# Reshaping a minibinder against a Nitratiruptor nucleotidyltransferase domain protein

Target sequence: MFDKSTIVEKLKSYFSTKQEIKFAYLFGSVASDKAFSLSDIDIAVMCSKKCNVMELMAQLSYLLKFDEVEVVDLSQTHNLRLIKEIIQKGIVLKDSPTREEWELQKYHQALDFINHTKVIYGY

Starting binder sequence: QSVEELAREVYKVLKEELEKAGGKNPSKRAKAIRELAIAVADLFKKYRGNKEFLRTAVKVALRRIFRKYGIPVVDDDIVDKIMKAIEKELQ

Here is the predicted structure of the unmutated complex.
């Protein structure tokens, strides 16, 4: 596995050429400096249309010379805990104005869920 | 043509290799083999000039599809057999 700075540089360069990808993050143990030789490289993407996740995993695995690359399609992910981790601890690999709008939408979704739970408990 | 021939050969390889491995859920296995044969044929069509990439792409496709259907992780022997089928169709 390349070191973190090399991984980030290669991924930023790769994603800069991909018009179909709106924004992307590196997350998980590599992003948090907790990776070891058997760790996955975890990448989250938002595509302008449905992602071809298998082809993307293949291209990234080839680029990084590493077999255990995992790709999360943010348009298909409903796990708010995972999304929170990605937003809070991820490294932005490709940015766009739609990324900040998407993060705000997810933050409001999390707050609405918490506030609904507080109402049920009778604040 | 060669894409269709590759898909049939990949299907045959996977069926033989997965029958040797045995296991459970033959219906899920049949679906995984079919889906993988199609995926390999599509990758070949798009990337036929790049064997090094195709090897990586085949390995990724195997891992993802077999995880989708709950089939144990595949070894490099199956990748090598699929790559031999790809090389035959490149001649």
């Amino acid at each position: 596995m390349f070191d973190k700075s090399t991984i980030v540089e290669k991924l930023k360069s790769y994603f800069s050429t991909k018009q179909e990808i709106k924004f992307a993050y590196l997350f998980g143990s590599v992003a948090s400096d907790k990776a070891f030789s058997l760790s996955d490289i975890d990448i989250a993407v938002m595509c302008s249309k449905k992602c071809n996740v298998m082809e993307l995993m293949a291209q990234l695995s080839y680029l990084l010379k590493f077999d255990e690359v995992e790709v999360v399609d943010l348009s298909q992910t409903h796990n708010l805990r995972l999304i929170k981790e990605i937003i809070q601890k991820g490294i932005v690999l490709k940015d766009s104005p739609t990324r900040e709008e998407w993060e705000l939408q997810k933050y409001h979704q999390a707050l609405d869920f918490i506030n609904h739970t507080k109402v049920i408990y009778g604040y | 043509q060669s894409v269709e021939e590759l898909a049939r050969e990949v299907y045959k390889v996977l069926k033989e290799e997965l029958e040797k491995a045995g296991g459970k859920n033959p219906s899920k296995r049949a679906k995984a083999i079919r889906e993988l044969a199609i995926a390999v044929a599509d990758l070949f069509k798009k990337y036929r000039g790049n064997k090094e990439f195709l090897r990586t792409a085949v390995k990724v496709a195997l891992r993802r599809i077999f995880r989708k259907y709950g089939i144990p992780v595949v070894d490099d022997d199956i990748v090598d057999k699929i790559m031999k089928a790809i090389e035959k169709e490149l001649q």

The target is a polymerase beta nucleotidyltransferase domain-containing protein from an unclassified Nitratiruptor, possibly a single domain of it. The site runs along a target helix bearing M54, E55, M57, A58, Q59, S61 and Y62, then into an acidic loop and strand spanning D67 to E70. The 91-residue binder faces it with its second and third helices.

All structures and binding effects here are predicted, not measured. Each variant is built on the working design, the best so far, and compared with it. Residues belong to the binder unless marked as the target's.

## The methionine patch and its neighbors

Problem. A61, on the third helix, touches target M54. What does A61->F do?

Solution. Predicted affinity rises, and this variant becomes the working design. F61 still meets target M54, while R64 gains a salt bridge to target E70 and leaves target V53. The ring probably covers the nonpolar methionine more fully than a methyl group can.

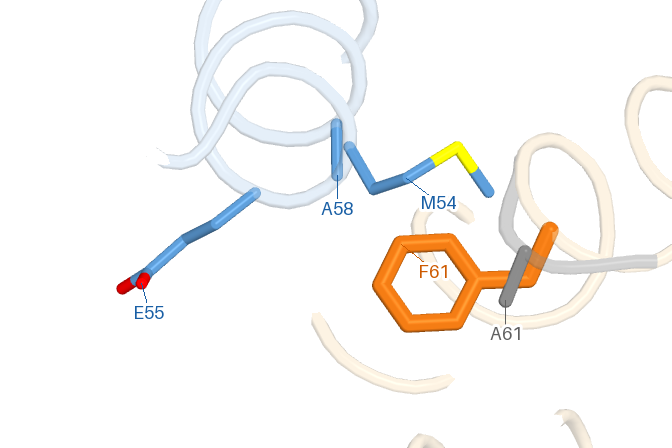
A61->F beside target M54, E55 and A58, with the old side chain gray, the new one orange and target residues blue. Throughout, dashed lines are the polar contacts of just the one model drawn; the description keeps to bonds found in a majority of the models.

Problem. On the same helix, T56 rests against target S61 and Y62. R63 pairs with target E68 and E70 and hydrogen-bonds to the backbone of target D67. How does T56->K/R63->K fare?

Solution. Predicted affinity is about the same, so neither swap is kept. K56 preserves the packing and adds a salt bridge to target D67, but K63 retains only the pairing with target E68. Gain and loss may cancel.

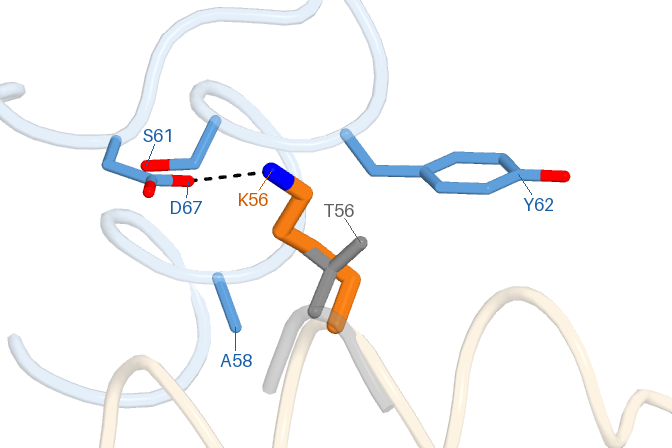
T56->K with target A58, S61, Y62 and D67.

Problem. G22 lies in a loop with no steady target contact. R64 lies against target M54 and M57 and pairs with target E70. What follows from G22->P/R64->Y?

Solution. Predicted affinity rises sharply, and both swaps enter the working design. Y64 keeps the methionine contacts without the salt bridge, and P22 stays off the target. An uncharged side chain may suit this nonpolar patch better, and proline may stiffen the loop, but their shares cannot be separated.

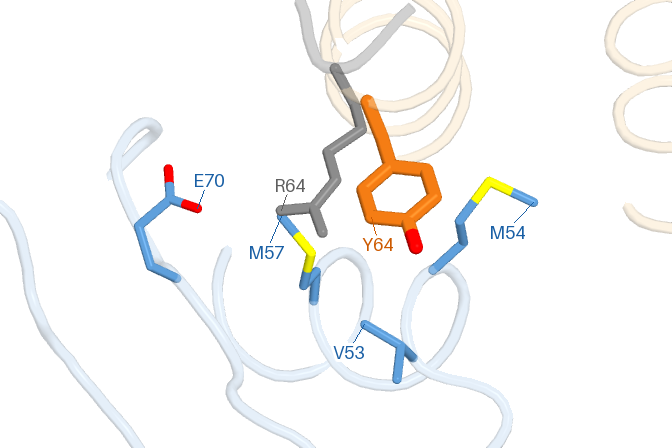
R64->Y with target V53, M54, M57 and E70.

## Around target Y62 and the acidic loop

Problem. F53, on the third helix, sits against target A58, Q59 and Y62, while K59 pairs with target D67. Does F53->Y/K59->R change anything?

Solution. The variant is computed to be roughly neutral and is set aside. Both new residues keep the old contacts, as their similar chemistry would suggest. F61 reaches target A58, while R63 loses its backbone hydrogen bonds and its packing with target E68.

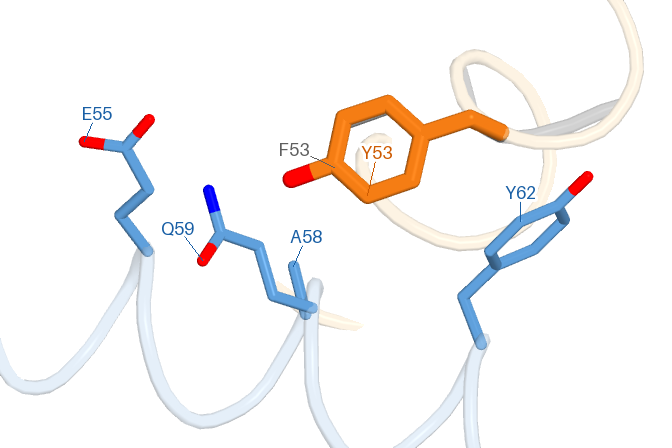
F53->Y with target E55, A58, Q59 and Y62.

Problem. L43, on the second helix, has no steady target contact, and E52 only grazes target Y62. R63 pairs with target E68 and E70 and bonds to the backbone of target D67 and V69. What comes of L43->S/E52->P/R63->K?

Solution. Predicted affinity holds level, and the working design stands. S43 and P52 are as peripheral as the residues they replace. K63 keeps the salt bridges and the bond to target D67, suggesting that positive charge supplies much of what this position needs.

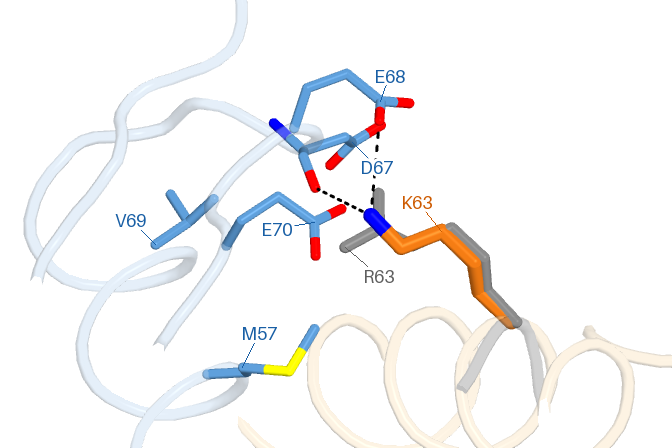
R63->K with target M57, D67, E68, V69 and E70.

Problem. A39, on the second helix, brushes target M54, and loop residue N50 brushes target Y62. What is the effect of A39->G/N50->F?

Solution. Predicted affinity falls steeply, and the variant is dropped. Neither new residue contacts the target steadily. R63 shifts toward target D67 and loses its links to target V69 and E70, while R67 picks up target E68. Glycine may loosen the helix, or phenylalanine may distort the loop; either could be responsible.

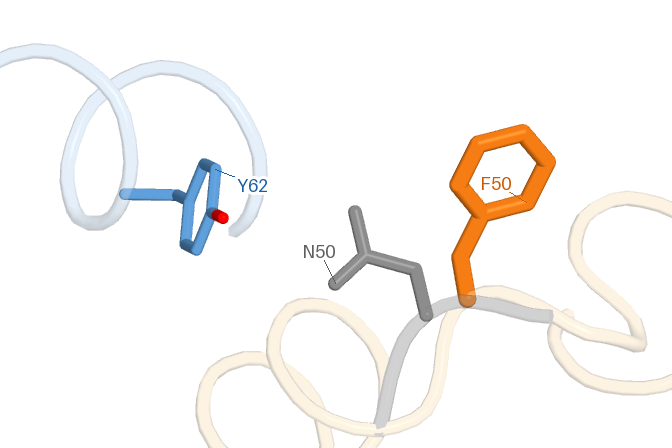
N50->F with target Y62.

Problem. The F53 ring spans target A58, Q59 and Y62. How does F53->L compare?

Solution. This swap is computed to be unfavorable, so F53 stays. L53 reaches only target Y62. A new hydrogen bond from N50 to that tyrosine and added packing between K46 and target E55 do not compensate. Leucine is hydrophobic but apparently lacks the breadth to cover this stretch.

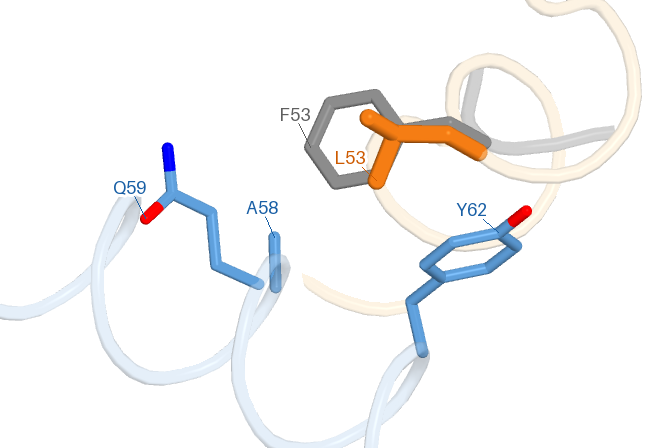
F53->L with target A58, Q59 and Y62.

Problem. R67, on the third helix, forms a salt bridge with target E70. With F53 again starting against target A58, Q59 and Y62, what does F53->L/R67->Q do?

Solution. Predicted affinity falls, and neither swap is adopted. L53 again touches only target Y62, Q67 has no steady partner, and R63 and I65 lose some contact. Since the leucine alone is unfavorable, the separate cost of losing R67 is unclear.

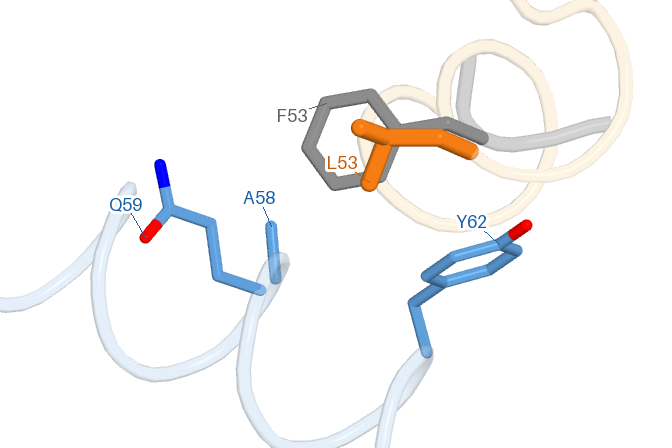
F53->L, from the paired variant, with target A58, Q59 and Y62.

## Along the target helix and its charged flanks

Problem. K46, on the second helix, pairs with target E55. F61 touches target M54 and E55, and Y64 touches target M54 and M57. What happens with K46->E/F61->Y/Y64->N?

Solution. Predicted affinity hardly moves, leaving the working design as it is. E46 puts like charge near target E55, but Y61 keeps its packing and adds a hydrogen bond to that residue's backbone. N64 still touches both methionines. Effects may offset, yet neither the K46 salt bridge nor a ring at 64 looks indispensable.

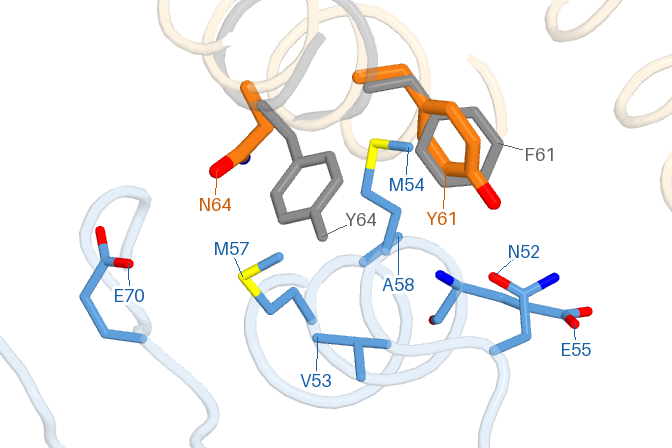
F61->Y/Y64->N with target V53, M54, E55, M57 and A58.

Problem. What does F53->Y do alone, where phenylalanine meets target A58, Q59 and Y62?

Solution. It is computed to be about neutral and is not carried forward. Y53 covers the same residues, with added contact from E52 to target Y62 and from F61 to target A58. Taken with the leucine result, this suggests that the ring matters and the hydroxyl adds little.

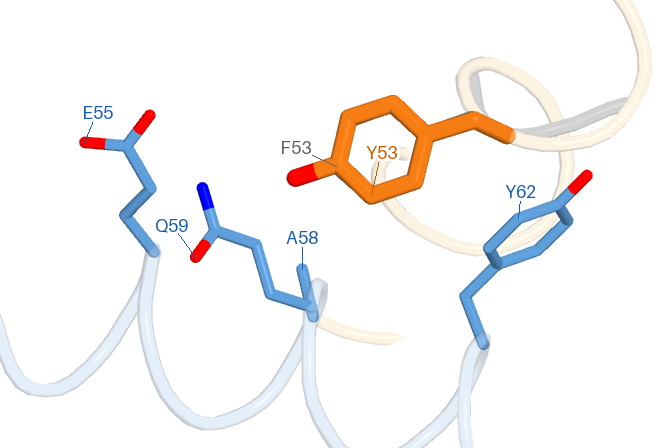
F53->Y, as a single swap, with target E55, A58, Q59 and Y62.

Problem. K46 pairs with target E55, F61 touches target M54 and E55, and R63 engages target D67 through E70. How does K46->R/F61->Y/R63->E fare?

Solution. The variant is computed to be strongly unfavorable and is discarded. R46 keeps the salt bridge and Y61 extends to target A58, but E63 loses the arginine's interactions and brings negative charge close to target E68. That reversal is the likeliest cause, though it is not tested alone.

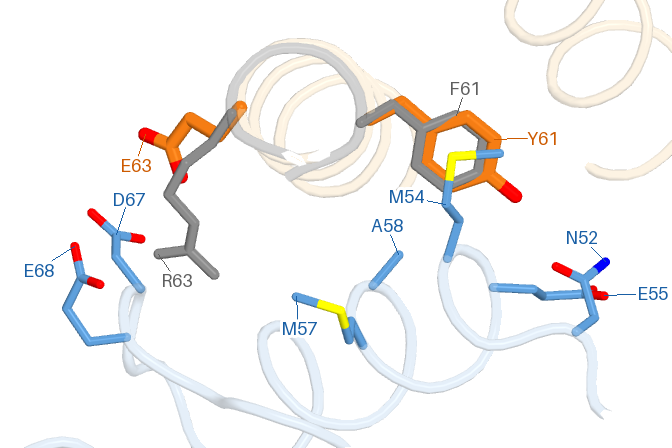
F61->Y/R63->E with target M54, E55, M57, A58, D67 and E68.

Problem. K46->D/R63->Q replaces the partner of target E55 and a partner of target E68 and E70. What is the result?

Solution. Predicted affinity falls, so both original residues remain. Neither D46 nor Q63 holds a steady contact. Because an acid at 46 is tolerated in an earlier combination, the missing positive charge at 63 is the more plausible explanation.

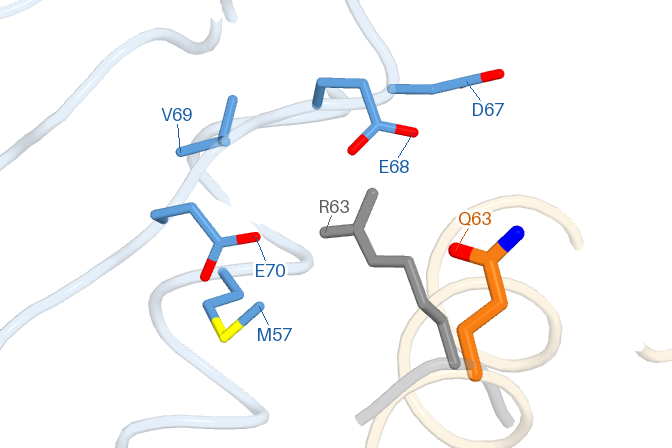
R63->Q with target M57, D67, E68, V69 and E70.

Problem. L62 sits on the third helix without steady target contact. Does L62->S matter?

Solution. Predicted affinity is essentially unchanged, and the swap is not kept. S62 also stays off the target, although neighboring F61 gains contact with target A58. This side chain seems to contribute little to the interface.

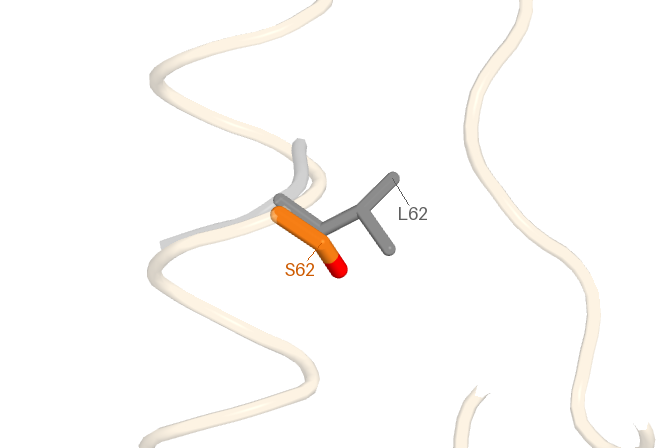
L62->S, with no target residue close enough to draw.

Problem. K46 pairs with target E55, and F53 lies across target A58, Q59 and Y62. What does K46->S/F53->E bring?

Solution. Predicted affinity falls a long way, and the working design is retained. S46 loses contact, E53 touches only target Y62, and Y47 loses its hydrogen bonds to target E55 and Q59. Replacing a broad ring with a carboxylate near an acidic surface probably does much of the damage, though the serine may contribute.

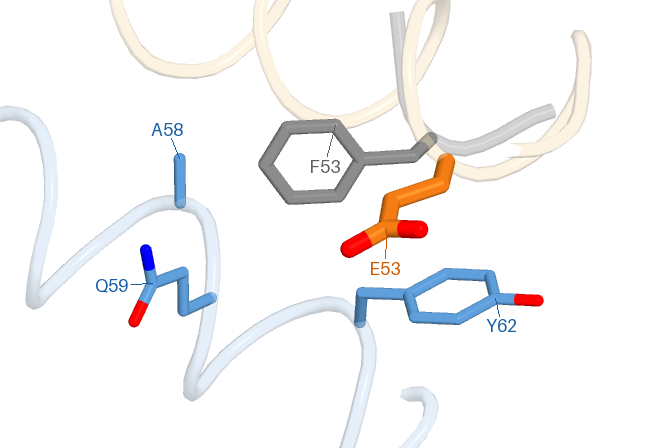
F53->E with target A58, Q59 and Y62.

## The third helix and its surroundings

Problem. A37 and L43, on the second helix, make no steady target contact, while K59 pairs with target D67. How does A37->S/L43->S/K59->R compare?

Solution. The combination is computed to be favorable, and all three swaps join the working design. R59 lies against target D67 as well as pairing with it, F61 reaches target A58, and the serines stay off the target. Arginine's broad charged group may help, but K59->R and L43->S each appear in earlier neutral variants, so no single swap earns the credit.

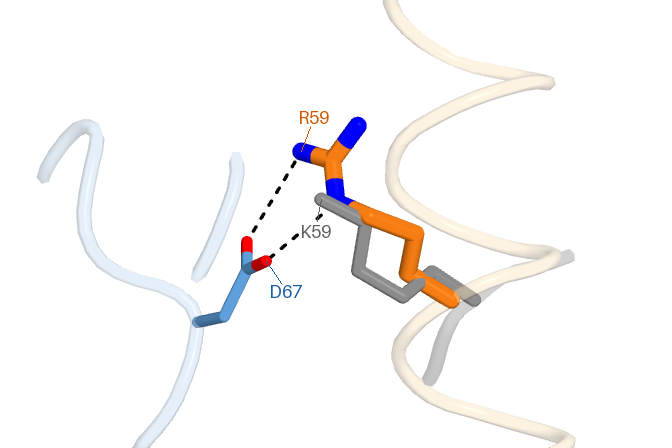
K59->R with target D67.

Problem. V60 touches target M57 and A58, F61 touches target M54 and A58, and I65 touches target M54. All three stay hydrophobic in V60->I/F61->M/I65->M. What happens?

Solution. Predicted affinity falls markedly, and none is adopted. I60 extends to target S61 and D67, M65 keeps target M54, and M61 loses target A58. Losing the ring at 61 or crowding at 60 could explain it; touching more residues need not mean a better fit.

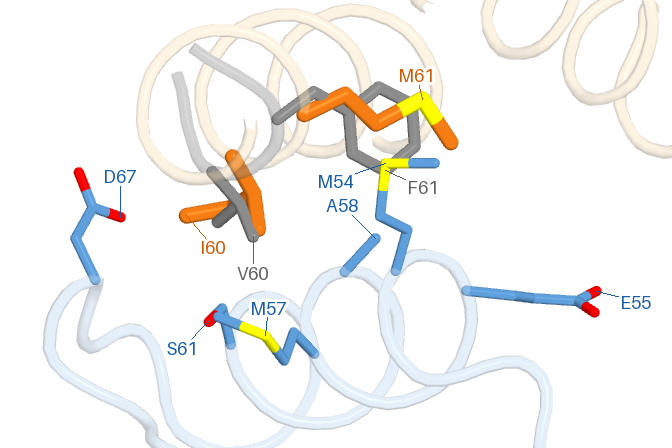
V60->I/F61->M with target M54, E55, M57, A58, S61 and D67.

Problem. With F61 against target M54 and A58, what does F61->I do by itself?

Solution. It is computed to be highly unfavorable, so phenylalanine stays. I61 touches target M54 but no longer target A58. A short, branched side chain probably cannot fill the space as a flat ring does, which also makes F61->M a suspect in the preceding variant.

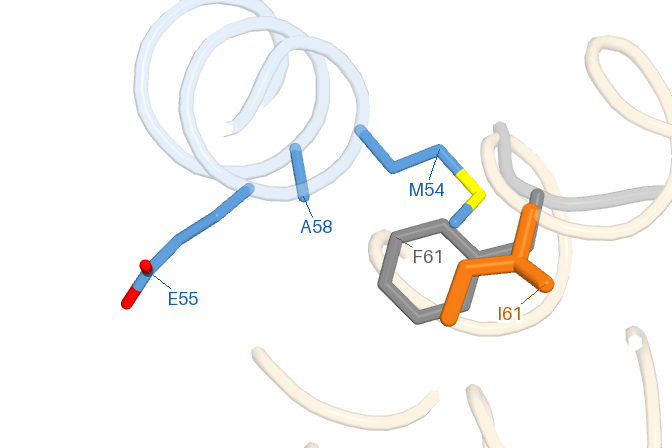
F61->I with target M54, E55 and A58.

Problem. N50 now hydrogen-bonds to target Y62, R59 pairs with target D67, and Y64 lies against target M54 and M57. What follows from N50->K/R59->M/Y64->F?

Solution. Predicted affinity falls sharply, and the variant is set aside. K50 loses the hydrogen bond, and uncharged M59 only skims target D67. F64 keeps the methionines and adds target V53, while F61 and R63 lose some packing. The lost polar interactions are likely causes, though no swap is isolated.

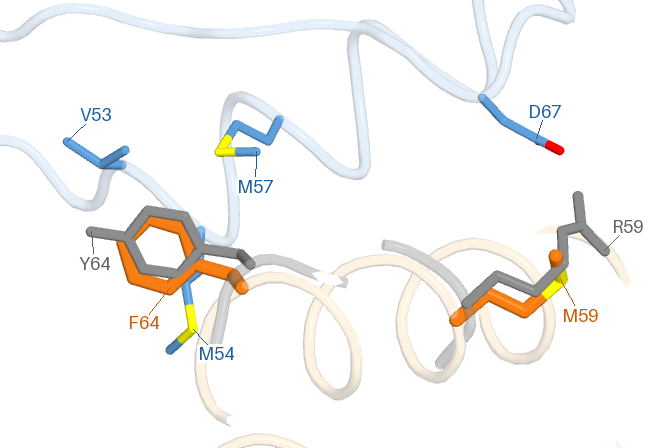
R59->M/Y64->F with target V53, M54, M57 and D67.

## What this target wants from a binder

The best design overall carries G22->P/A37->S/L43->S/K59->R/A61->F/R64->Y. Its interface is modelled with confidence, and its predicted affinity is far above that of the start.

Final binder sequence: QSVEELAREVYKVLKEELEKAPGKNPSKRAKAIRELSIAVADSFKKYRGNKEFLRTAVRVFLRYIFRKYGIPVVDDDIVDKIMKAIEKELQ

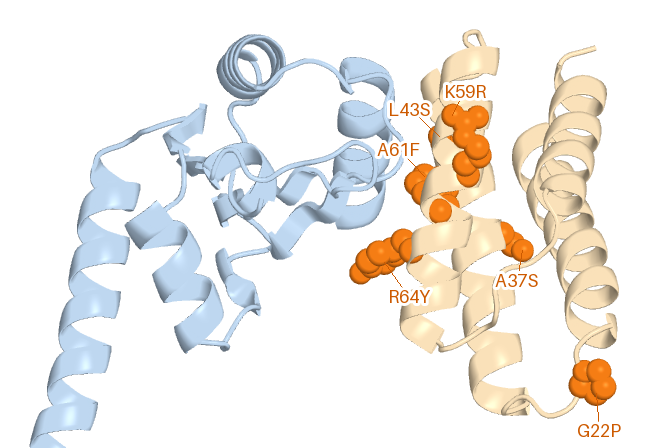
The whole final complex, with the target pale blue, the binder pale orange and side chains that differ from the start as orange spheres.

The predictions favor aromatic rings along the target helix, and single swaps make that case at 53 and 61. Position 53 takes phenylalanine or tyrosine to span target A58, Q59 and Y62. Position 61 does well with phenylalanine over target M54 and A58. V60, Y64 and I65 complete the cover of the methionine patch, though the benefit of Y64 is entangled with that of P22.

At the acidic loop and strand, the predictions favor positive charge: R59 facing target D67, arginine or lysine at 63 facing target E68 and E70, and R67 beside target E70. This evidence comes from combined swaps and is strongest at 63. Around the rim, Y47 hydrogen-bonds to target E55 and Q59, and N50 to target Y62. The K46 salt bridge seems more negotiable.

The computed results argue against aliphatic replacements for either phenylalanine, acids at 53 or 63, and uncharged residues at 59 or 63. Replacing N50 also calls for caution, since both variants that do so lose much predicted affinity.